# A computed tour of an arginine-rich binding site

Arg29 is the residue to watch on this target, an unannotated protein from Nocardioides. It sits in a loop, carries a positive charge, and has Arg34 and Arg76 for company in the same site. A binder here has to answer that charge while also covering the greasier surface nearby.

The binder is an 89-residue minibinder. Helix 1, the loop after it and helix 2 make up its interface. At the start, its Asp76 and Asp80 form salt bridges with target Arg29, Glu63 pairs with Arg34, and Tyr60 packs against His106, Pro107, Ile108 and Asp141.

Everything below, structures and outcomes alike, is computed by a prediction model rather than measured, and real binding may differ.

Each mutant is compared with the incumbent, the best design so far. Try guessing before you read each answer.

Target sequence: MASLPDPHPASAAARVGPTTYVSSVLPWRACGARTPWVGTTHTDKTAHAVDDLLLHLRAADGLVWGGDWNHALSGREYAGSLGGRKVVLDAVDQLDLSVPTADLPHPIDGLLSIDHVAVPRGTATTASRLPAERDGTRLSDHDAYVVEVFTASAVE

Starting binder sequence: MSDDKIVRYDYEVHYGEGNILSIRISRGGDSASVSFLVASREEARAVRDTALLILRAVEYSGERLSPAELVEALEDLPEDYPNVRRYRR

Co-folded model of the target and the binder:
């Protein structure tokens, strides 16, 4: 495993074998004017962050891109903006990724996950949510979202 | 997890004359408000419901924002609703 330069101040990257892993925090609606966000509206901040990231993500081999994206990718938007969602979805499409976490629920009833893992389109996966609770006590405001990847093999 | 450890906000929502939707948020003696000019009652409900979801998400996160900071988070909602504008500053 090799550490890579951060592709954005709120992102980290590492290479493990043939795969480049990037973890990103993207702007949430309440992020304000704080560093590292650049822009006047939430959509603008998301667009700036994703544009910077795309310079690095396009160059990655075997990309797995995930993290706290602060957007639902369908349904009710509550953490980001509809414009920010479009920016993220366009980037996922540009990078030829699929997002197996996209339809997983958020702990708040009726809402979808804002934490995601994207993998190359066509990758066989399963995805699940692990509640951040122990004995009825909430441990974090974010549940864990797990993607298992099944490498295709030429087995019978 | 005990709900008595979650910070909660009081809010008042008013929709009335002139198609003005107003949301007032308060906590601990502080308050702030934001108002929008909307095109219809249906749009007022959509904006209201989205604003309240954002507020609930902030409460859920445990992030301790002032009412003014919460209002700032709501101020750019019009970018999601093309017929909605901020009303008065």
């Amino acid at each position: 495993m090799a550490s890579l330069p951060d592709p954005h101040p709120a992102s980290a990257a590492a290479r493990v074998g043939p795969t480049t892993y990037v973890s990103s925090v993207l702007p949430w609606r309440a992020c304000g004017a704080r560093t590292p966000w650049v822009g006047t509206t939430h959509t603008d901040k998301t667009a700036h962050a994703v544009d910077d990231l795309l310079l690095h993500l396009r160059a990655a081999d075997g990309l797995v891109w995930g993290g706290d994206w602060n957007h639902a990718l369908s349904g009710r938007e509550y953490a980001g903006s509809l414009g920010g969602r479009k920016v993220v979805l366009d980037a996922v499409d540009q990078l030829d990724l699929s997002v197996p976490t996209a339809d997983l629920p958020h702990p708040i009833d009726g809402l979808l996950s804002i934490d995601h893992v994207a993998v190359p389109r066509g990758t066989a996966t399963t995805a699940s949510r692990l509640p951040a609770e122990r004995d009825g006590t909430r441990l974090s405001d974010h549940d864990a979202y797990v993607v298992e990847v099944f490498t295709a093999s030429a087995v019978e | 997890m005990s709900d008595d450890k979650i910070v909660r906000y009081d809010y008042e929502v008013h929709y009335g004359e002139g198609n003005i939707l107003s949301i007032r948020i308060s906590r601990g003696g502080d308050s702030a408000s934001v108002s929008f000019l909307v095109a219809s009652r249906e749009e007022a409900r959509a904006v209201r419901d989205t604003a309240l979801l954002i507020l609930r998400a902030v409460e859920y996160s445990g992030e301790r924002l002032s009412p003014a900071e919460l209002v700032e988070a709501l101020e750019d909602l019009p970018e999601d609703y093309p017929n909605v504008r901020r009303y008065r500053r």

## 1. T50E/S61N

Q: Does T50E/S61N make this binder a weaker binder of the target?

A: Yes, weaker, according to the prediction, so the starting design remains the incumbent. Both mutations are in helix 1. Thr50 hydrogen-bonds to target Arg76, and Glu50 replaces that with a salt bridge. Asn61, like Ser61, makes only marginal contact. Elsewhere, binder Glu63 loses its salt bridge with Arg34, and Glu79 loses its packing on Thr41. The new charge pair suits Arg76, but it probably doesn't repay those losses.

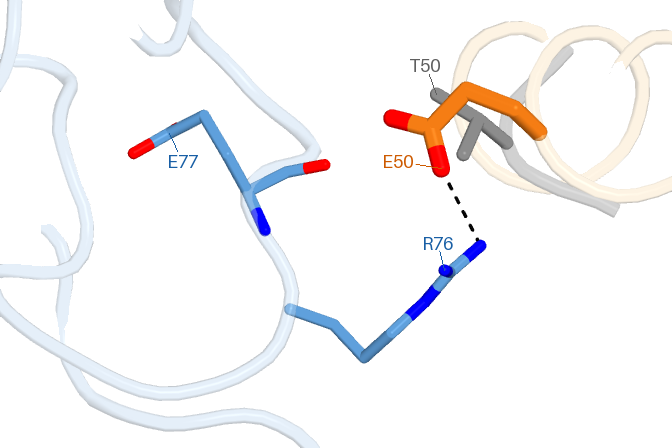
T50E beside target residues Arg76 and Glu77, with the old side chain in gray, the new one in orange and the target in blue. Dashes in these pictures mark polar contacts in a single prediction; the text goes by what most predictions agree on, which may be fewer bonds.

## 2. L53A

Q: I'd be very thankful if you could tell me whether the L53A variant loses or gains affinity relative to the incumbent.

A: It gains affinity in the model, and L53A is carried forward. Leu53, in helix 1, packs on target Arg76 and Leu111; Ala53 keeps only Leu111. Meanwhile binder Val58, Glu63 and Leu65 all come to pack on Trp28, although Asp76 loses its contacts with Arg29, Thr41 and His42. The smaller side chain may let the binder settle closer to Trp28.

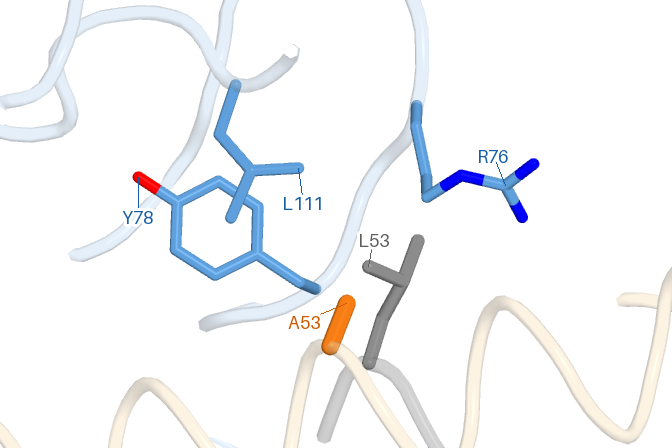
L53A, shown with target residues Arg76, Tyr78 and Leu111.

## 3. A53W/L77W

Q: Assess whether A53W/L77W damages binding to the target.

A: It does; predicted binding suffers badly, and the incumbent stays. Ala53 packs on target Leu111, while Leu77, in helix 2, only grazes Arg29. With tryptophan at both positions, the model can't place the binder with confidence, so there are no new contacts to interpret. Excess bulk is a likely reason, but the pair doesn't show which tryptophan is to blame.

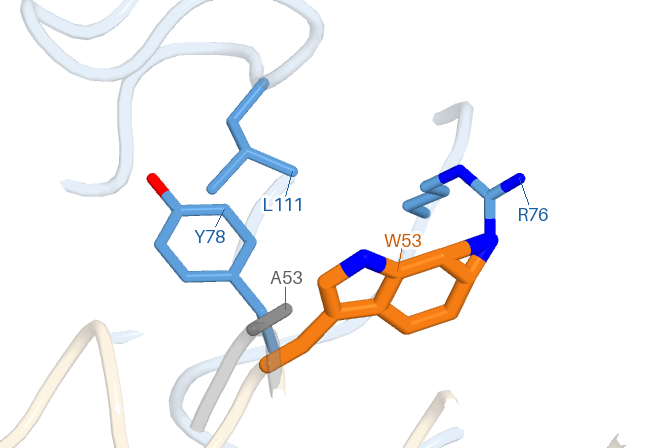
A53W, shown with target residues Arg76, Tyr78 and Leu111.

## 4. A46L/Y60F

Q: Does A46L/Y60F make this binder a weaker binder of the target?

A: No, a stronger one is predicted, and both mutations join the incumbent. In helix 1, Leu46 touches Arg76 as lightly as Ala46 did. Phe60 gives up Tyr60's hydrogen bond to target Arg138 but still packs on His106, Pro107, Ile108, Arg138 and Asp141. Binder Asp76 also regains its salt bridge with Arg29 and its hydrogen bond to the backbone of His42. The aromatic ring seems to matter more here than the hydroxyl, though the two mutations aren't separated.

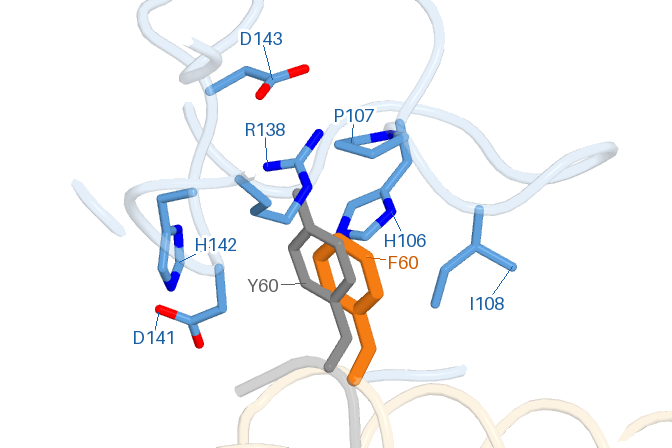
Y60F, shown with target residues His106, Pro107, Ile108, Arg138, Asp141, His142 and Asp143.

## 5. A57Y/D76E

Q: Would the A57Y/D76E variant lose or gain affinity relative to the incumbent? I'd be very thankful to know.

A: It gains affinity, by the model's reckoning, and becomes the incumbent. In helix 1, Ala57 packs only on target Tyr78. Tyr57 reaches Trp28, Tyr78, Ala79, His106, Ile108 and Ile114. In helix 2, Glu76 keeps the hydrogen bond to the backbone of His42 but loses Asp76's salt bridge with Arg29 and its packing on Thr41. A large aromatic side chain suits this mostly nonpolar and aromatic patch, which may outweigh what is lost.

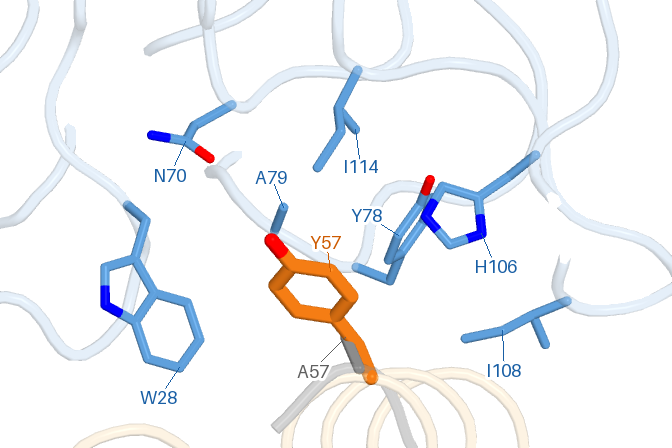
A57Y, shown with target residues Trp28, Asn70, Tyr78, Ala79, His106, Ile108 and Ile114.

## 6. S66T/E79D

Q: Assess whether S66T/E79D damages binding to the target.

A: It doesn't; binding is predicted to be stable, and the incumbent stays. Residue 66, in the loop, has no lasting contact with the target as either serine or threonine. In helix 2, Glu79 packs on target Thr41, whereas the shorter Asp79 only brushes it. That contact probably contributes little.

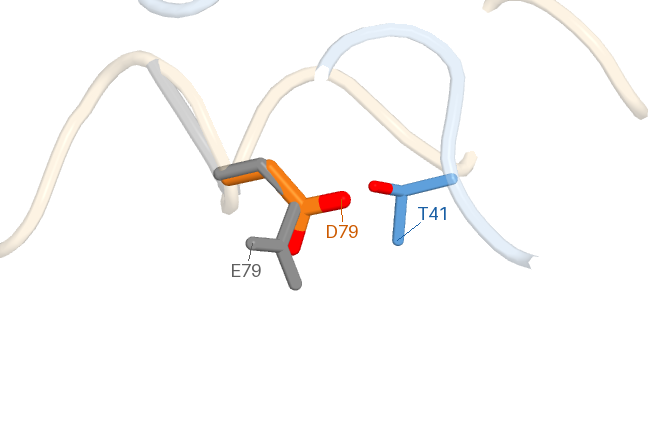
E79D from the S66T/E79D mutant, shown with target residue Thr41.

## 7. L46F

Q: Does L46F make this binder a weaker binder of the target?

A: No, predicted binding is essentially unchanged, and the incumbent stays. Phe46 skims Arg76 just as Leu46 does, so the added size finds no new partner. Nearby, binder Asp49 loses its salt bridge with Arg76 and Ala53 its packing there, while the backbone of Ala73 gains a hydrogen bond to Arg29. These shifts may roughly cancel.

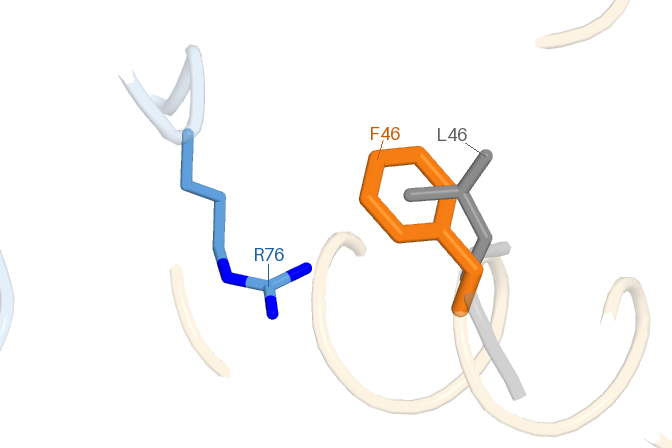
L46F, shown with target residue Arg76.

## 8. H14R/E79D

Q: Relative to the incumbent, does the H14R/E79D variant lose or gain affinity? I'd be very thankful for an answer.

A: Neither gain nor loss is expected, and the incumbent stays. Position 14 lies in strand 1, and neither His14 nor Arg14 holds a steady contact with the target. Asp79 again makes only slight contact with Thr41, where Glu79 packs. With so little changing at the interface, a level result is unsurprising.

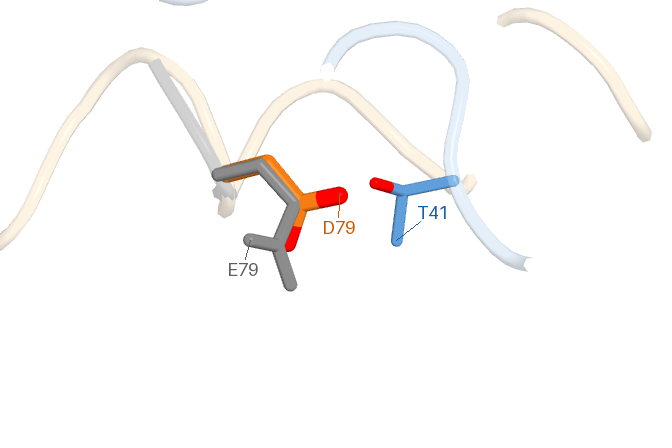
E79D from the H14R/E79D mutant, shown with target residue Thr41.

## 9. L77F/D80K

Q: Assess whether L77F/D80K damages binding to the target.

A: It does; predicted binding suffers heavily, and the incumbent stays. Both mutations are in helix 2. Asp80 has a salt bridge with target Arg29, packs on Ser81 and Leu82, and hydrogen-bonds to the backbone of Leu82. Lys80 keeps only the Leu82 packing. Phe77 loses Leu77's faint touch on Arg29, and binder Tyr57 and Val58 come away from Trp28. Lysine puts a positive charge where Arg29 wants a negative one, a likely part of the problem.

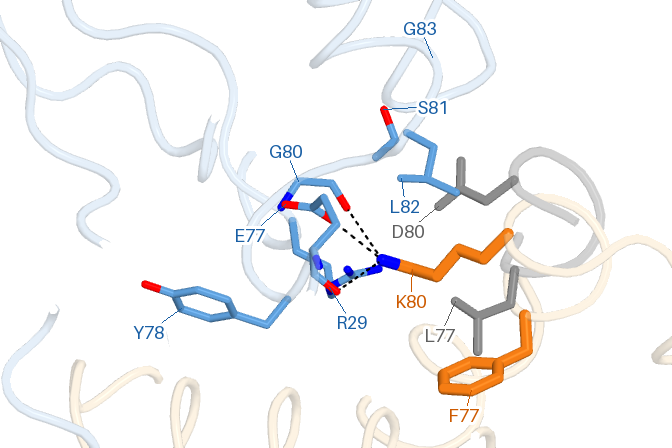
L77F and D80K, shown with target residues Arg29, Glu77, Tyr78, Gly80, Ser81, Leu82 and Gly83.

## 10. T50A/L77R

Q: Does T50A/L77R make this binder a weaker binder of the target?

A: Yes, much weaker in the prediction, and the incumbent stays. Ala50 cannot replace Thr50's hydrogen bond to target Arg76. Arg77 touches Arg29 as lightly as Leu77 did, but binder Asp80 loses its salt bridge with Arg29. A second arginine near Arg29 may be unwelcome, though the two mutations can't be told apart.

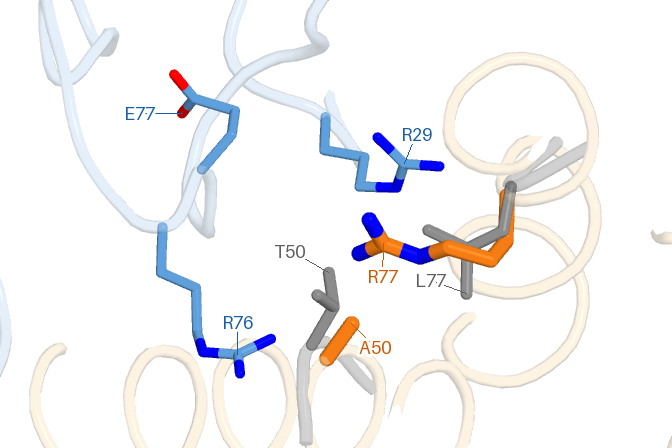
T50A and L77R, shown with target residues Arg29, Arg76 and Glu77.

## 11. E63Q/E76G

Q: I'd be very thankful if you could tell me whether the E63Q/E76G variant loses or gains affinity relative to the incumbent.

A: Neither, says the model, and the incumbent stays. In the loop, Gln63 keeps Glu63's hydrogen bond and packing with target Trp28 but, being uncharged, loses the salt bridge with Arg34. In helix 2, Gly76 gives up Glu76's hydrogen bond to the backbone of His42. Binder Glu79 picks up that bond and others to Thr43, which may compensate.

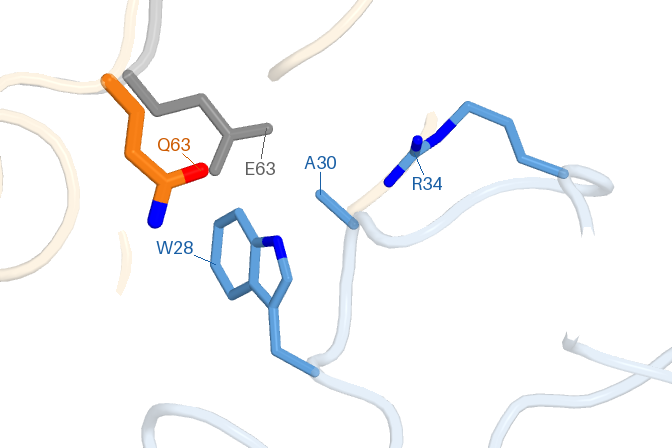
E63Q, shown with target residues Trp28, Ala30 and Arg34.

## 12. A73Y/L77N

Q: Assess whether A73Y/L77N damages binding to the target.

A: It does; predicted binding suffers severely, and the incumbent stays. Yet helix 2 gains contacts: Asn77 hydrogen-bonds to His42 and Thr43, and Tyr73 still packs on Arg29 and Ala30. The cost appears at Trp28, where binder Tyr57, Val58 and Glu63 all lose their packing. The bulk of Tyr73 may push the binder out of position, but the contacts alone don't settle it.

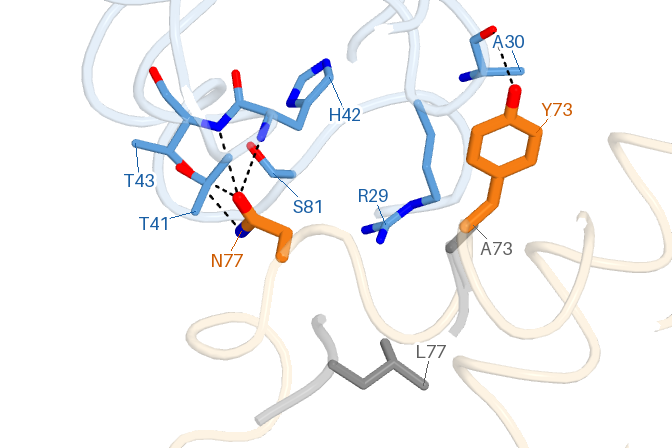
A73Y and L77N, with the old binder laid onto the new pose, beside target residues Arg29, Ala30, Thr41, His42, Thr43 and Ser81.

## 13. E63Q/A73I

Q: Does E63Q/A73I make this binder a weaker binder of the target?

A: No, binding is predicted to hold about level, and the incumbent stays. Gln63 still packs on target Trp28 but loses Glu63's hydrogen bond there and its salt bridge with Arg34. Ile73 packs on Arg29 and Ala30, as Ala73 does. The nonpolar swap at 73 looks tolerable, and the missing charge at 63 again has no visible cost.

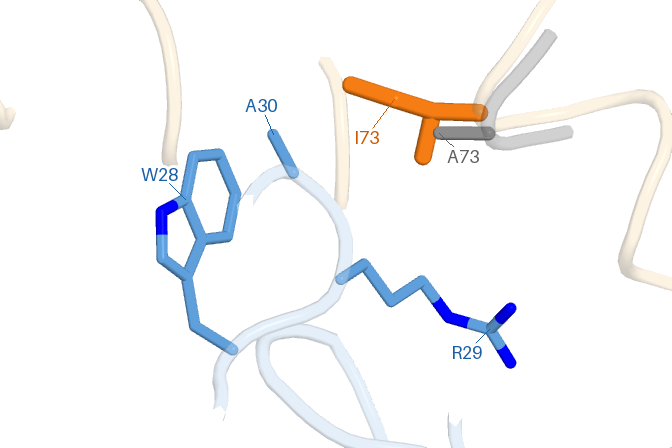
A73I, shown with target residues Trp28, Arg29 and Ala30.

## 14. T50D/L77S

Q: Does the T50D/L77S variant lose or gain affinity relative to the incumbent? I'd be very thankful if you could tell me.

A: It loses affinity in the prediction, and the incumbent stays. Asp50 trades Thr50's hydrogen bond to target Arg76 for a salt bridge. Ser77 touches Arg29 as slightly as Leu77 did. Binder Tyr57, Val58 and Glu63, however, lose their packing on Trp28. As the local contact at 50 looks sound, the loss of that packing is the likelier cause.

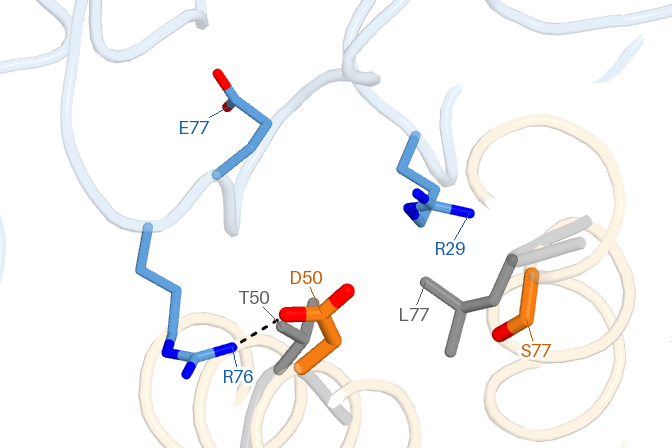
T50D and L77S, shown with target residues Arg29, Arg76 and Glu77.

## 15. D49P/L65A

Q: Assess whether D49P/L65A damages binding to the target.

A: It does; binding is expected to suffer, and the incumbent stays. In helix 1, Pro49 packs on target Arg76 but cannot form Asp49's salt bridge. In the loop, Ala65 is too small to keep Leu65's packing on Trp28, and binder Tyr57 and Val58 leave Trp28 too. Proline also tends to disrupt helices, which may contribute.

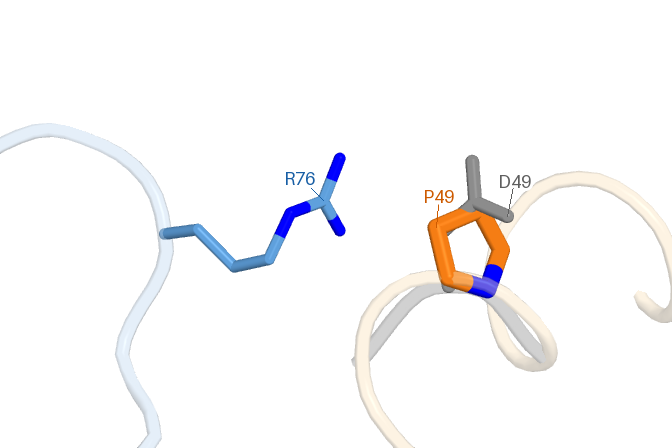
D49P, shown with target residue Arg76.

## 16. F60K/D80F

Q: Does F60K/D80F make this binder a weaker binder of the target?

A: Yes, far weaker by prediction, and the incumbent stays. Phe60 packs on target His106, Pro107, Ile108, Arg138 and Asp141, while Asp80 pairs with Arg29 and holds Ser81 and Leu82. With both replaced, the model finds no pose it trusts. The mutant swaps an aromatic for a charge and a charge for an aromatic, which probably spoils both sites, though their shares can't be separated.

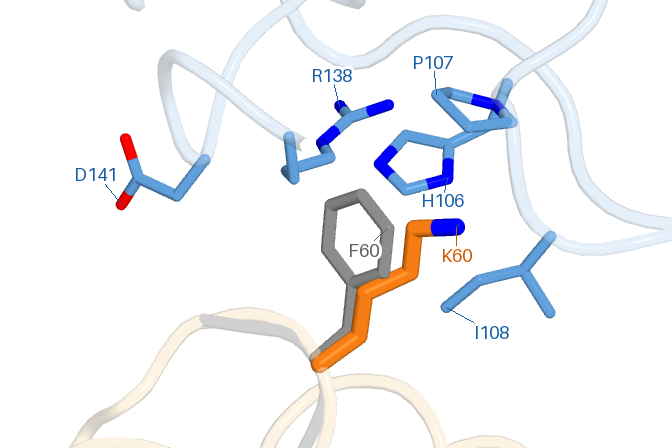
F60K, shown with target residues His106, Pro107, Ile108, Arg138 and Asp141.

## The design that comes out on top

The best design is the A57Y/D76E mutant, which also carries L53A, A46L and Y60F. It is predicted to be far better than the starting design, with a confidently modelled interface.

Final binder sequence: MSDDKIVRYDYEVHYGEGNILSIRISRGGDSASVSFLVASREEARLVRDTALAILRYVEFSGERLSPAELVEALEELPEDYPNVRRYRR

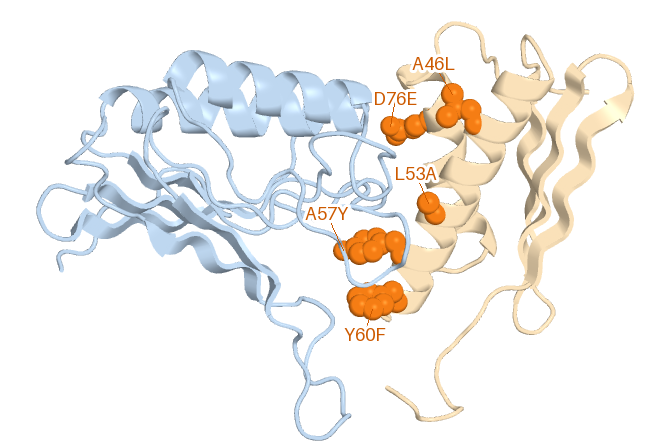
The whole final complex, with the target in pale blue, the binder in pale orange and the side chains that differ from the start as orange spheres.

## What this target wants from a binder

The predictions favor aromatic side chains on helix 1: Tyr57 against target Trp28, Tyr78 and Ile108, and Phe60 against His106, Pro107 and Arg138. They favor a small residue at 53, the one gain here that comes from a single mutation. Thr50 is best left alone: acidic replacements pair with Arg76 yet sit in weaker mutants, and alanine sits in a much weaker one.

On helix 2, the predictions favor keeping Asp80 for Arg29 and Leu82; both mutants that replace it fare far worse. Leu77 also looks worth keeping, since every mutant that changes it loses ground, though always alongside another mutation. Its faint contact with the target doesn't explain why. Position 73 seems to accept alanine or isoleucine, while tyrosine appears only in a failing pair.

Some positions are forgiving: Gln63, Gly76 and Asp79 all appear in mutants that hold level. What to avoid, on these predictions, is positive charge at 80, heavy bulk at 53, and changes that pull the binder away from Trp28.